The target is the UPF0102 protein FYJ34_10840 from Eubacteriales.

Target sequence: MAQKKRQKADTRRQTGKAYEERAAAFLQNRGYTVIERNVFSRIGEIDIVAEEGGYLVFCEVKYRRKGTFGIAAEAVDARKQKKLFYCAMEYLRQKGLQEIPCRFDVVAFDGESVEVYQNAF

Starting binder: MRVLTIEEFNIAFKEALGHPEKWEKVQKALDKVDEIAKELGYLDEDELDKALNVMIDYMKKFVKENQ

Folding the sequences together gives this model.
Amino acid sequence: MAQKKRQKADTRRQTGKAYEERAAAFLQNRGYTVIERNVFSRIGEIDIVAEEGGYLVFCEVKYRRKGTFGIAAEAVDARKQKKLFYCAMEYLRQKGLQEIPCRFDVVAFDGESVEVYQNAF
Amino acid sequence: MRVLTIEEFNIAFKEALGHPEKWEKVQKALDKVDEIAKELGYLDEDELDKALNVMIDYMKKFVKENQ
Repeated sequence: MAQKKRQKADTRRQTGKAYEERAAAFLQNRGYTVIERNVFSRIGEIDIVAEEGGYLVFCEVKYRRKGTFGIAAEAVDARKQKKLFYCAMEYLRQKGLQEIPCRFDVVAFDGESVEVYQNAF
Repeated sequence: MRVLTIEEFNIAFKEALGHPEKWEKVQKALDKVDEIAKELGYLDEDELDKALNVMIDYMKKFVKENQ
């Protein structure tokens, strides 16, 4: 029981980390410069902070169930969006960044497939 | 539904940075969110959401004032 629970939890944590690593590599191959990963605050985390096309990009990494339809903004609920806006604002404040346009992207995995949705929310 | 568009986010941030009194309101809202998270540790998600709404409402107001 306890060993089975830990294996399941470890597998999910390892799977999430693997997706974040693949997302960072995928973004780098598409011309993003990855600046920082796993930016934590008390209320949430920004998975990847990057630069692309003159934007400071805050990226969310998601595993999407195959065959799910809808826009990426609907997949990130309103409370999560607010938390991400807070994390982005706090990042900008702490880094002293001014007058850099920001963007929120989603890197979505569907099995082996990966897609980037720019300006997803 | 989108809470803010990226255009609104960027406009609001620029507006706040250009006006010290508006920036002060944003910073106070950010500090309040952090205070609630620290003291309550997500035990009161509704109170955290209220604090986040204050931040969002200021940003929406600043978009209008920039226009």

However plausible, all structures and binding effects described here are predictions, not measurements.

Problem 1. How does F9P/L30F/D34N/D49N, spanning all three binder helices, compare with the start?

Solution. It is far inferior by the score, with no reliable pose. Originally, binder Phe9 and Leu30 cover the hydrophobic patch around target Met89, while Asp34 and Asp49 form salt bridges. A helix-breaking proline and two lost charges could each contribute.

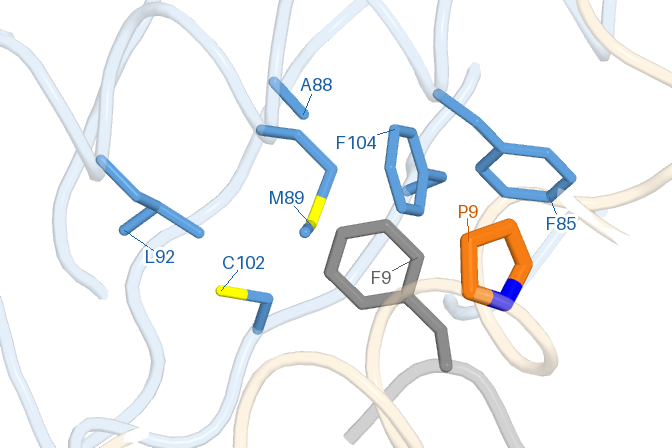
F9P overlaid on the earlier pose near target Phe85, Met89 and Phe104, with the old side chain gray, the new orange and target residues blue. The close-ups each come from a single predicted structure, whose polar contacts are dashed; only those that persist from model to model count as bonds in the text.

Problem 2. What does R2F/Y42D/L52V, in two loops and helix 3, do to the starting binder?

Solution. By the score it is far inferior, and its placement is uncertain. Before mutation, binder Arg2 and Tyr42 hydrogen-bond to the target's backbone, and Leu52 rests against target Lys82 and Tyr86. Disturbing any of these may be costly.

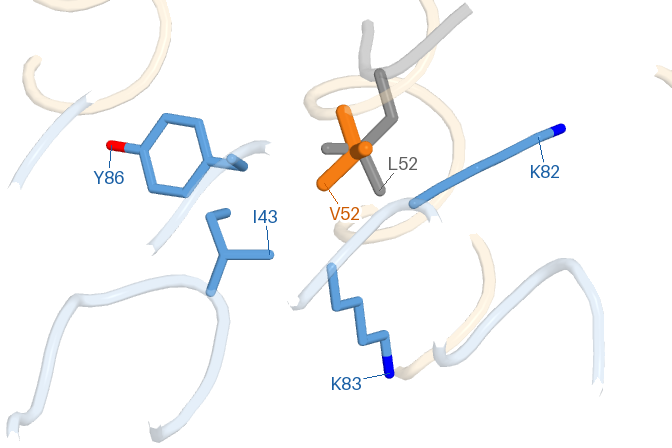
L52V beside target Ile43, Lys82, Lys83 and Tyr86.

Problem 3. How does the starting binder respond to the helical mutations F9Y/L30F/N53V/M55R?

Solution. The mutant is greatly inferior by the score and cannot be placed reliably. Valine cannot keep binder Asn53's hydrogen bond to target Lys82, and arginine brings charge where binder Met55 meets target Phe85 and Tyr86. Either may matter.

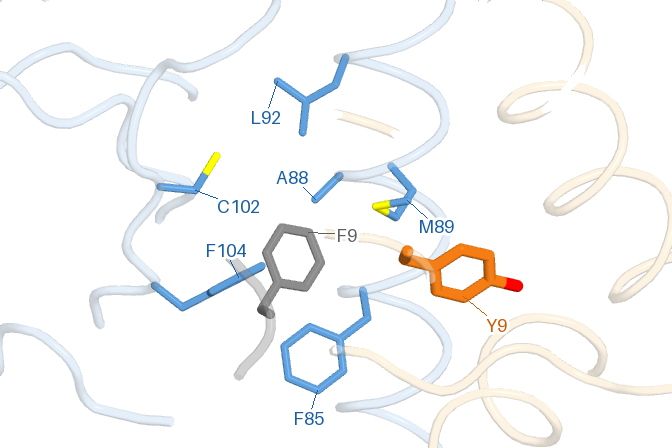
F9Y overlaid on the earlier pose near target Phe85, Met89 and Phe104.

Problem 4. What follows from R2K/F13K/V26L, in the starting binder's opening loop and first two helices?

Solution. Superior by the score, this becomes the running best. Binder Phe13 lay against target Met89 and Leu92; Lys13 instead hydrogen-bonds to the backbone of target Gln98 and Ile100, whose carbonyls plausibly suit its amine. Binder Leu26 reaches target Met89 more fully than valine, while Lys2 loses arginine's bond to target Asn119. No single mutation can be credited.

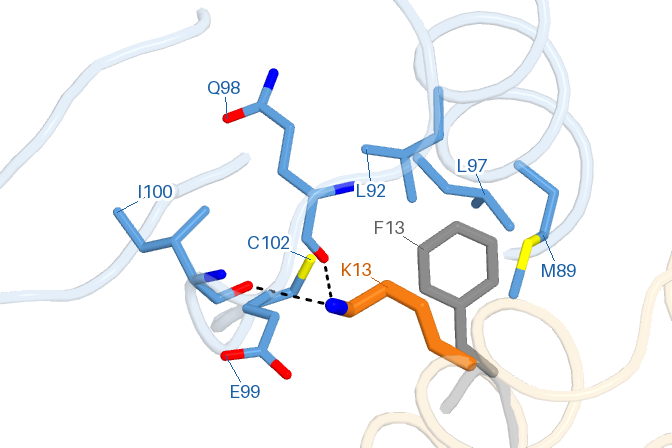
F13K among target Met89, Leu92, Gln98 and Ile100.

Problem 5. How does the running best fare with K2W/K38Y/E45Q/D49W, in the opening loop and helices 2 and 3?

Solution. The mutant is inferior by the score. Binder Trp2 adds contacts with target Gln81 and Ala120, but Trp49 forfeits salt bridges to target Arg79 and Lys82, and binder Asp46 also loses its bridge to Arg79. The lost charge pairing probably outweighs the added packing.

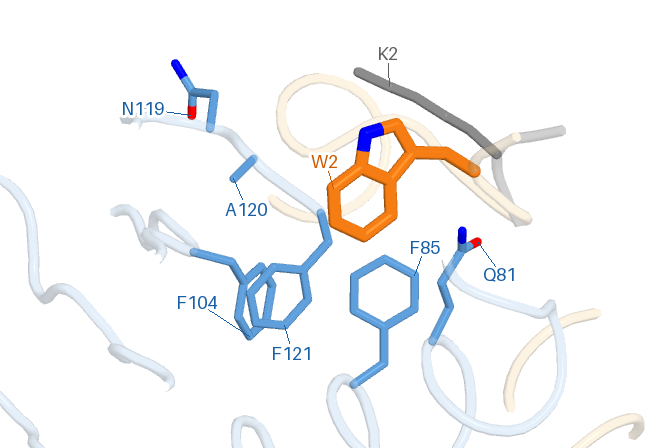
K2W near target Gln81, Ala120 and Phe121.

Problem 6. What does Q27Y, in helix 2, do alone?

Solution. It is about level by the score and is not kept. Tyrosine lies against target Arg93, as glutamine did. Elsewhere, a new salt bridge from binder Lys14 to target Glu99 may offset packing lost by binder Leu26 and Leu30.

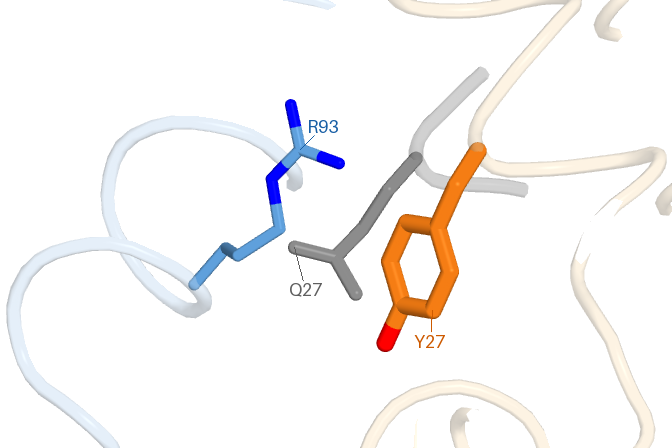
Q27Y beside target Arg93.

Problem 7. How does L26R/L30M/D49A, in helices 2 and 3, compare with the running best?

Solution. It proves far inferior by the score, with no dependable pose. Arginine puts a charge where binder Leu26 met target Met89, and alanine cannot pair with target Arg79 or Lys82. Both are plausible causes.

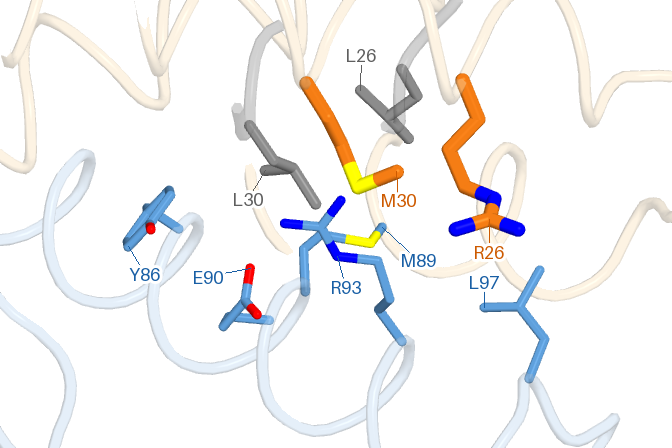
L26R/L30M overlaid on the earlier pose near target Tyr86, Met89 and Arg93.

Problem 8. What comes of N10E/K13M/G18S, all in helix 1?

Solution. By the score, the mutant is inferior. Binder Glu10 loses asparagine's hydrogen bond to the backbone of target Cys102. Binder Met13 touches target Met89 but gives up lysine's backbone bonds, and Ser18 makes no lasting contact. This suggests that bonding to the target's backbone matters here.

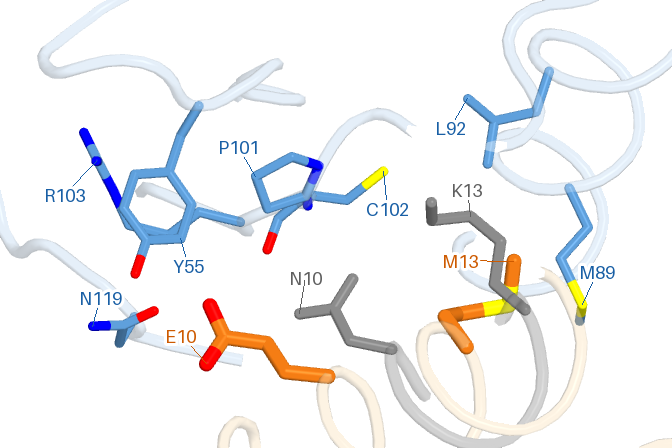
N10E/K13M near target Met89, Pro101 and Cys102.

Problem 9. Where does M1E/L4F/A16L/A37S, in the opening loop and first two helices, stand?

Solution. It roughly ties by the score, so the running best stays. Binder Leu16 gains target Met89, Glu1 makes a backbone hydrogen bond with target Gln81, and Phe4 stays on target Phe85. However, binder Ser37 leaves target Arg42, and Ile6 loses target Cys102 and Phe104. Gains and losses may cancel.

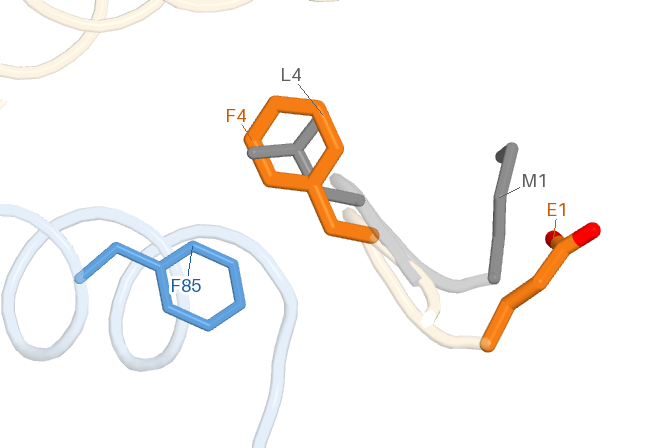
M1E/L4F with target Phe85.

Problem 10. What happens with F9Y alone, in helix 1?

Solution. Little changes by the score, and it is not kept. Tyrosine retains the ring's contacts with target Phe85, Met89, Cys102 and Phe104 and adds backbone hydrogen bonds to the first two. These perhaps only repay the cost of burying a hydroxyl. F9Y alone therefore seems unlikely to explain the third mutant.

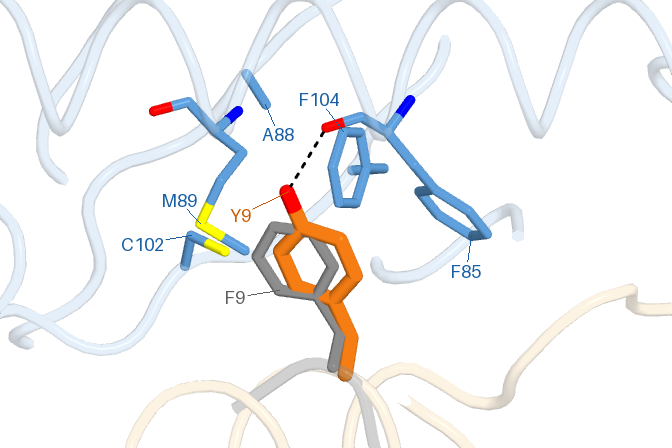
F9Y among target Phe85, Met89, Cys102 and Phe104.

Problem 11. How does I6W/W23G/N53Y/M55Y, across all three helices, fare?

Solution. It is far inferior by the score, and no trustworthy pose emerges. Glycine removes the ring that binder Trp23 laid against target Met89, Arg93 and Leu97, and may loosen helix 2. The three enlarged side chains could also crowd the interface.

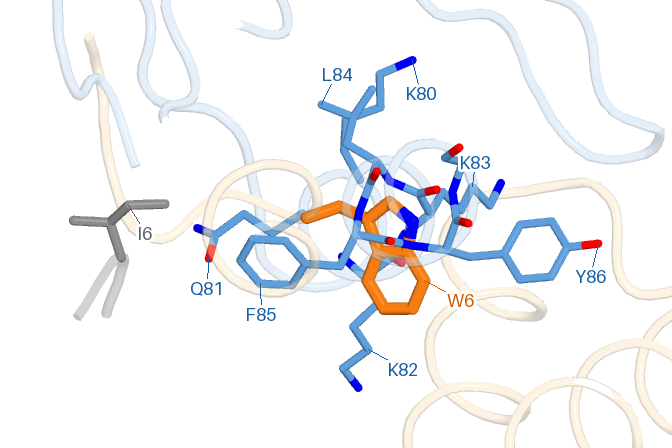
I6W overlaid on the earlier pose, with target Lys80 through Cys87.

Problem 12. What is the effect of L4Y, in the opening loop?

Solution. The result is inferior by the score. Tyrosine still meets target Phe85, but binder Lys2 loses target Phe121, and Val3 loses packing against target Gln81 and Phe85. The larger, more polar side chain seems to displace the loop.

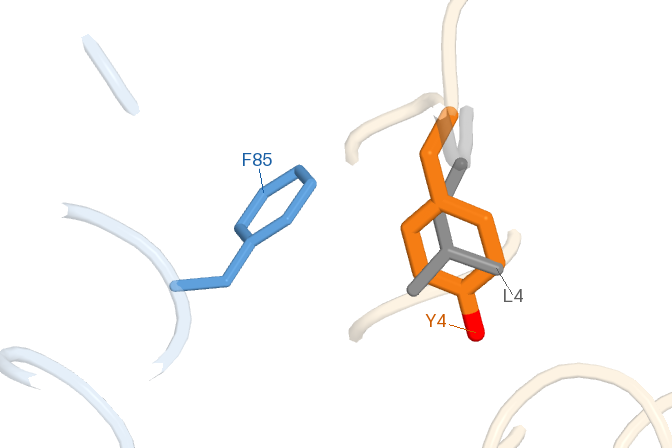
L4Y beside target Phe85.

Problem 13. What does A16L, in helix 1, do by itself?

Solution. This mutant is superior by the score and becomes the running best. Alanine only grazed target Leu97, whereas leucine reaches target Met89, and binder Leu17 gains target Leu92 and Arg93. Helix 2 loses some contacts, but fuller hydrophobic cover from helix 1 apparently counts for more. The ninth mutant's other mutations may have masked this benefit.

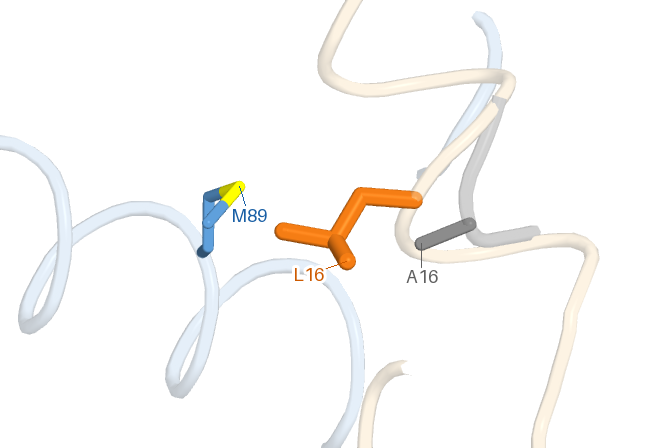
A16L beside target Met89, with the old binder overlaid on the new pose.

Problem 14. How does I6K/E15F/G18N/L26V, in the first two helices, compare?

Solution. By the score it is superior, and all four mutations carry forward. Binder Lys6 trades isoleucine's contacts with target Cys102 and Phe104 for packing and a hydrogen bond with target Tyr55. Binder Phe15 has no stable target contact, Asn18 brushes target Gln98, and the restored Val26 touches target Tyr86, as leucine did. Lys6 is a plausible contributor but is not tested alone.

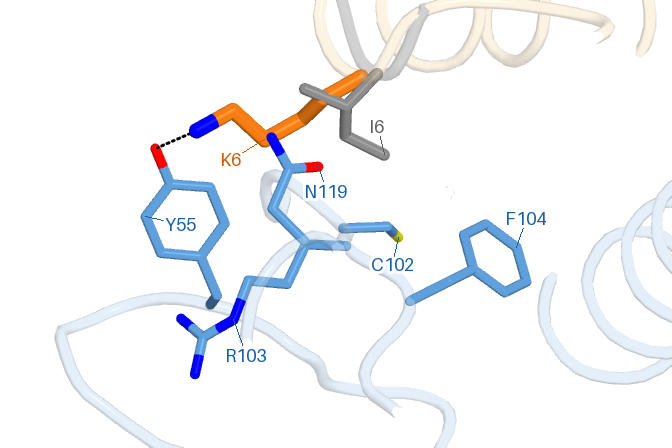
I6K near target Tyr55, Arg103 and Asn119.

Problem 15. What results from L4Y/N10L/H19E/Q27E, in two loops and the first two helices?

Solution. The mutant is far inferior by the score. Binder Tyr4 leaves target Phe85, and Leu10 cannot keep asparagine's bond to the backbone of target Cys102. Binder Glu27 exchanges hydrogen bonds with target Arg42 and Tyr86 for a salt bridge to target Arg93, which seemingly cannot cover these losses.

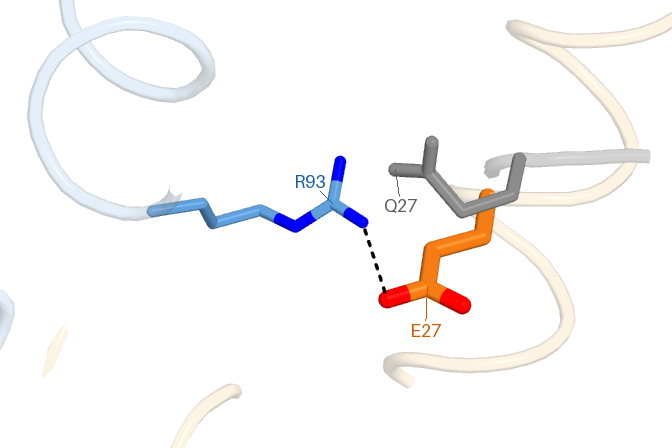
Q27E beside target Arg93, with the old binder overlaid on the new pose.

Problem 16. How does W23L, in helix 2, affect the running best?

Solution. The two are comparable by the score, so tryptophan stays. Its ring spans target Tyr86, Met89, Glu90 and Arg93, while leucine only skims Arg93. The contacts do not explain why this costs so little.

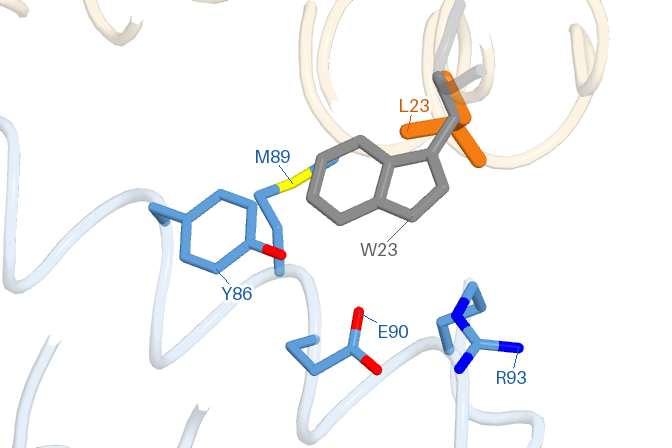
W23L near target Tyr86, Met89, Glu90 and Arg93.

The overall best is the fourteenth mutant, far superior to the start by the score and with a confidently predicted interface. Its net mutations are R2K/I6K/F13K/E15F/A16L/G18N.

Final binder: MKVLTKEEFNIAKKFLLNHPEKWEKVQKALDKVDEIAKELGYLDEDELDKALNVMIDYMKKFVKENQ

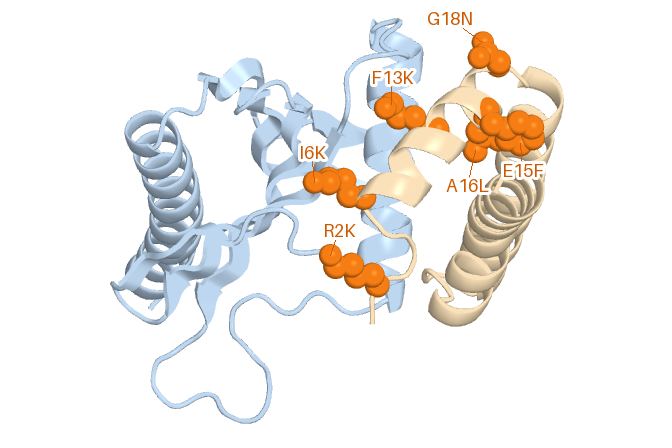
The final complex, with the target pale blue, the binder pale orange and side chains that differ from the start as orange spheres.

Against this target, the predictions favor a hydrophobic center with polar edges. The center, around target Phe85, Tyr86, Met89 and Phe104, takes phenylalanine or tyrosine at binder position 9, leucine at 16, and nonpolar side chains at 3, 4, 30, 52 and 55. Only Leu16 has a benefit shown in isolation, and position 23 accepts tryptophan or leucine.

At one edge, the favored design uses binder Asn10 and Lys13 to bond to the target's backbone, and Lys6 to reach target Tyr55. At the other, binder acids at 31, 34, 45, 46 and 49 pair with target Arg42, Arg79, Lys82 and Lys83.

The predictions disfavor tyrosine at binder position 4. Less certainly, since the mutations came in groups, they also disfavor removing Asp49, losing the backbone bonds at 10 and 13, putting proline or glycine into helical contact positions, and pointing arginine at the hydrophobic center.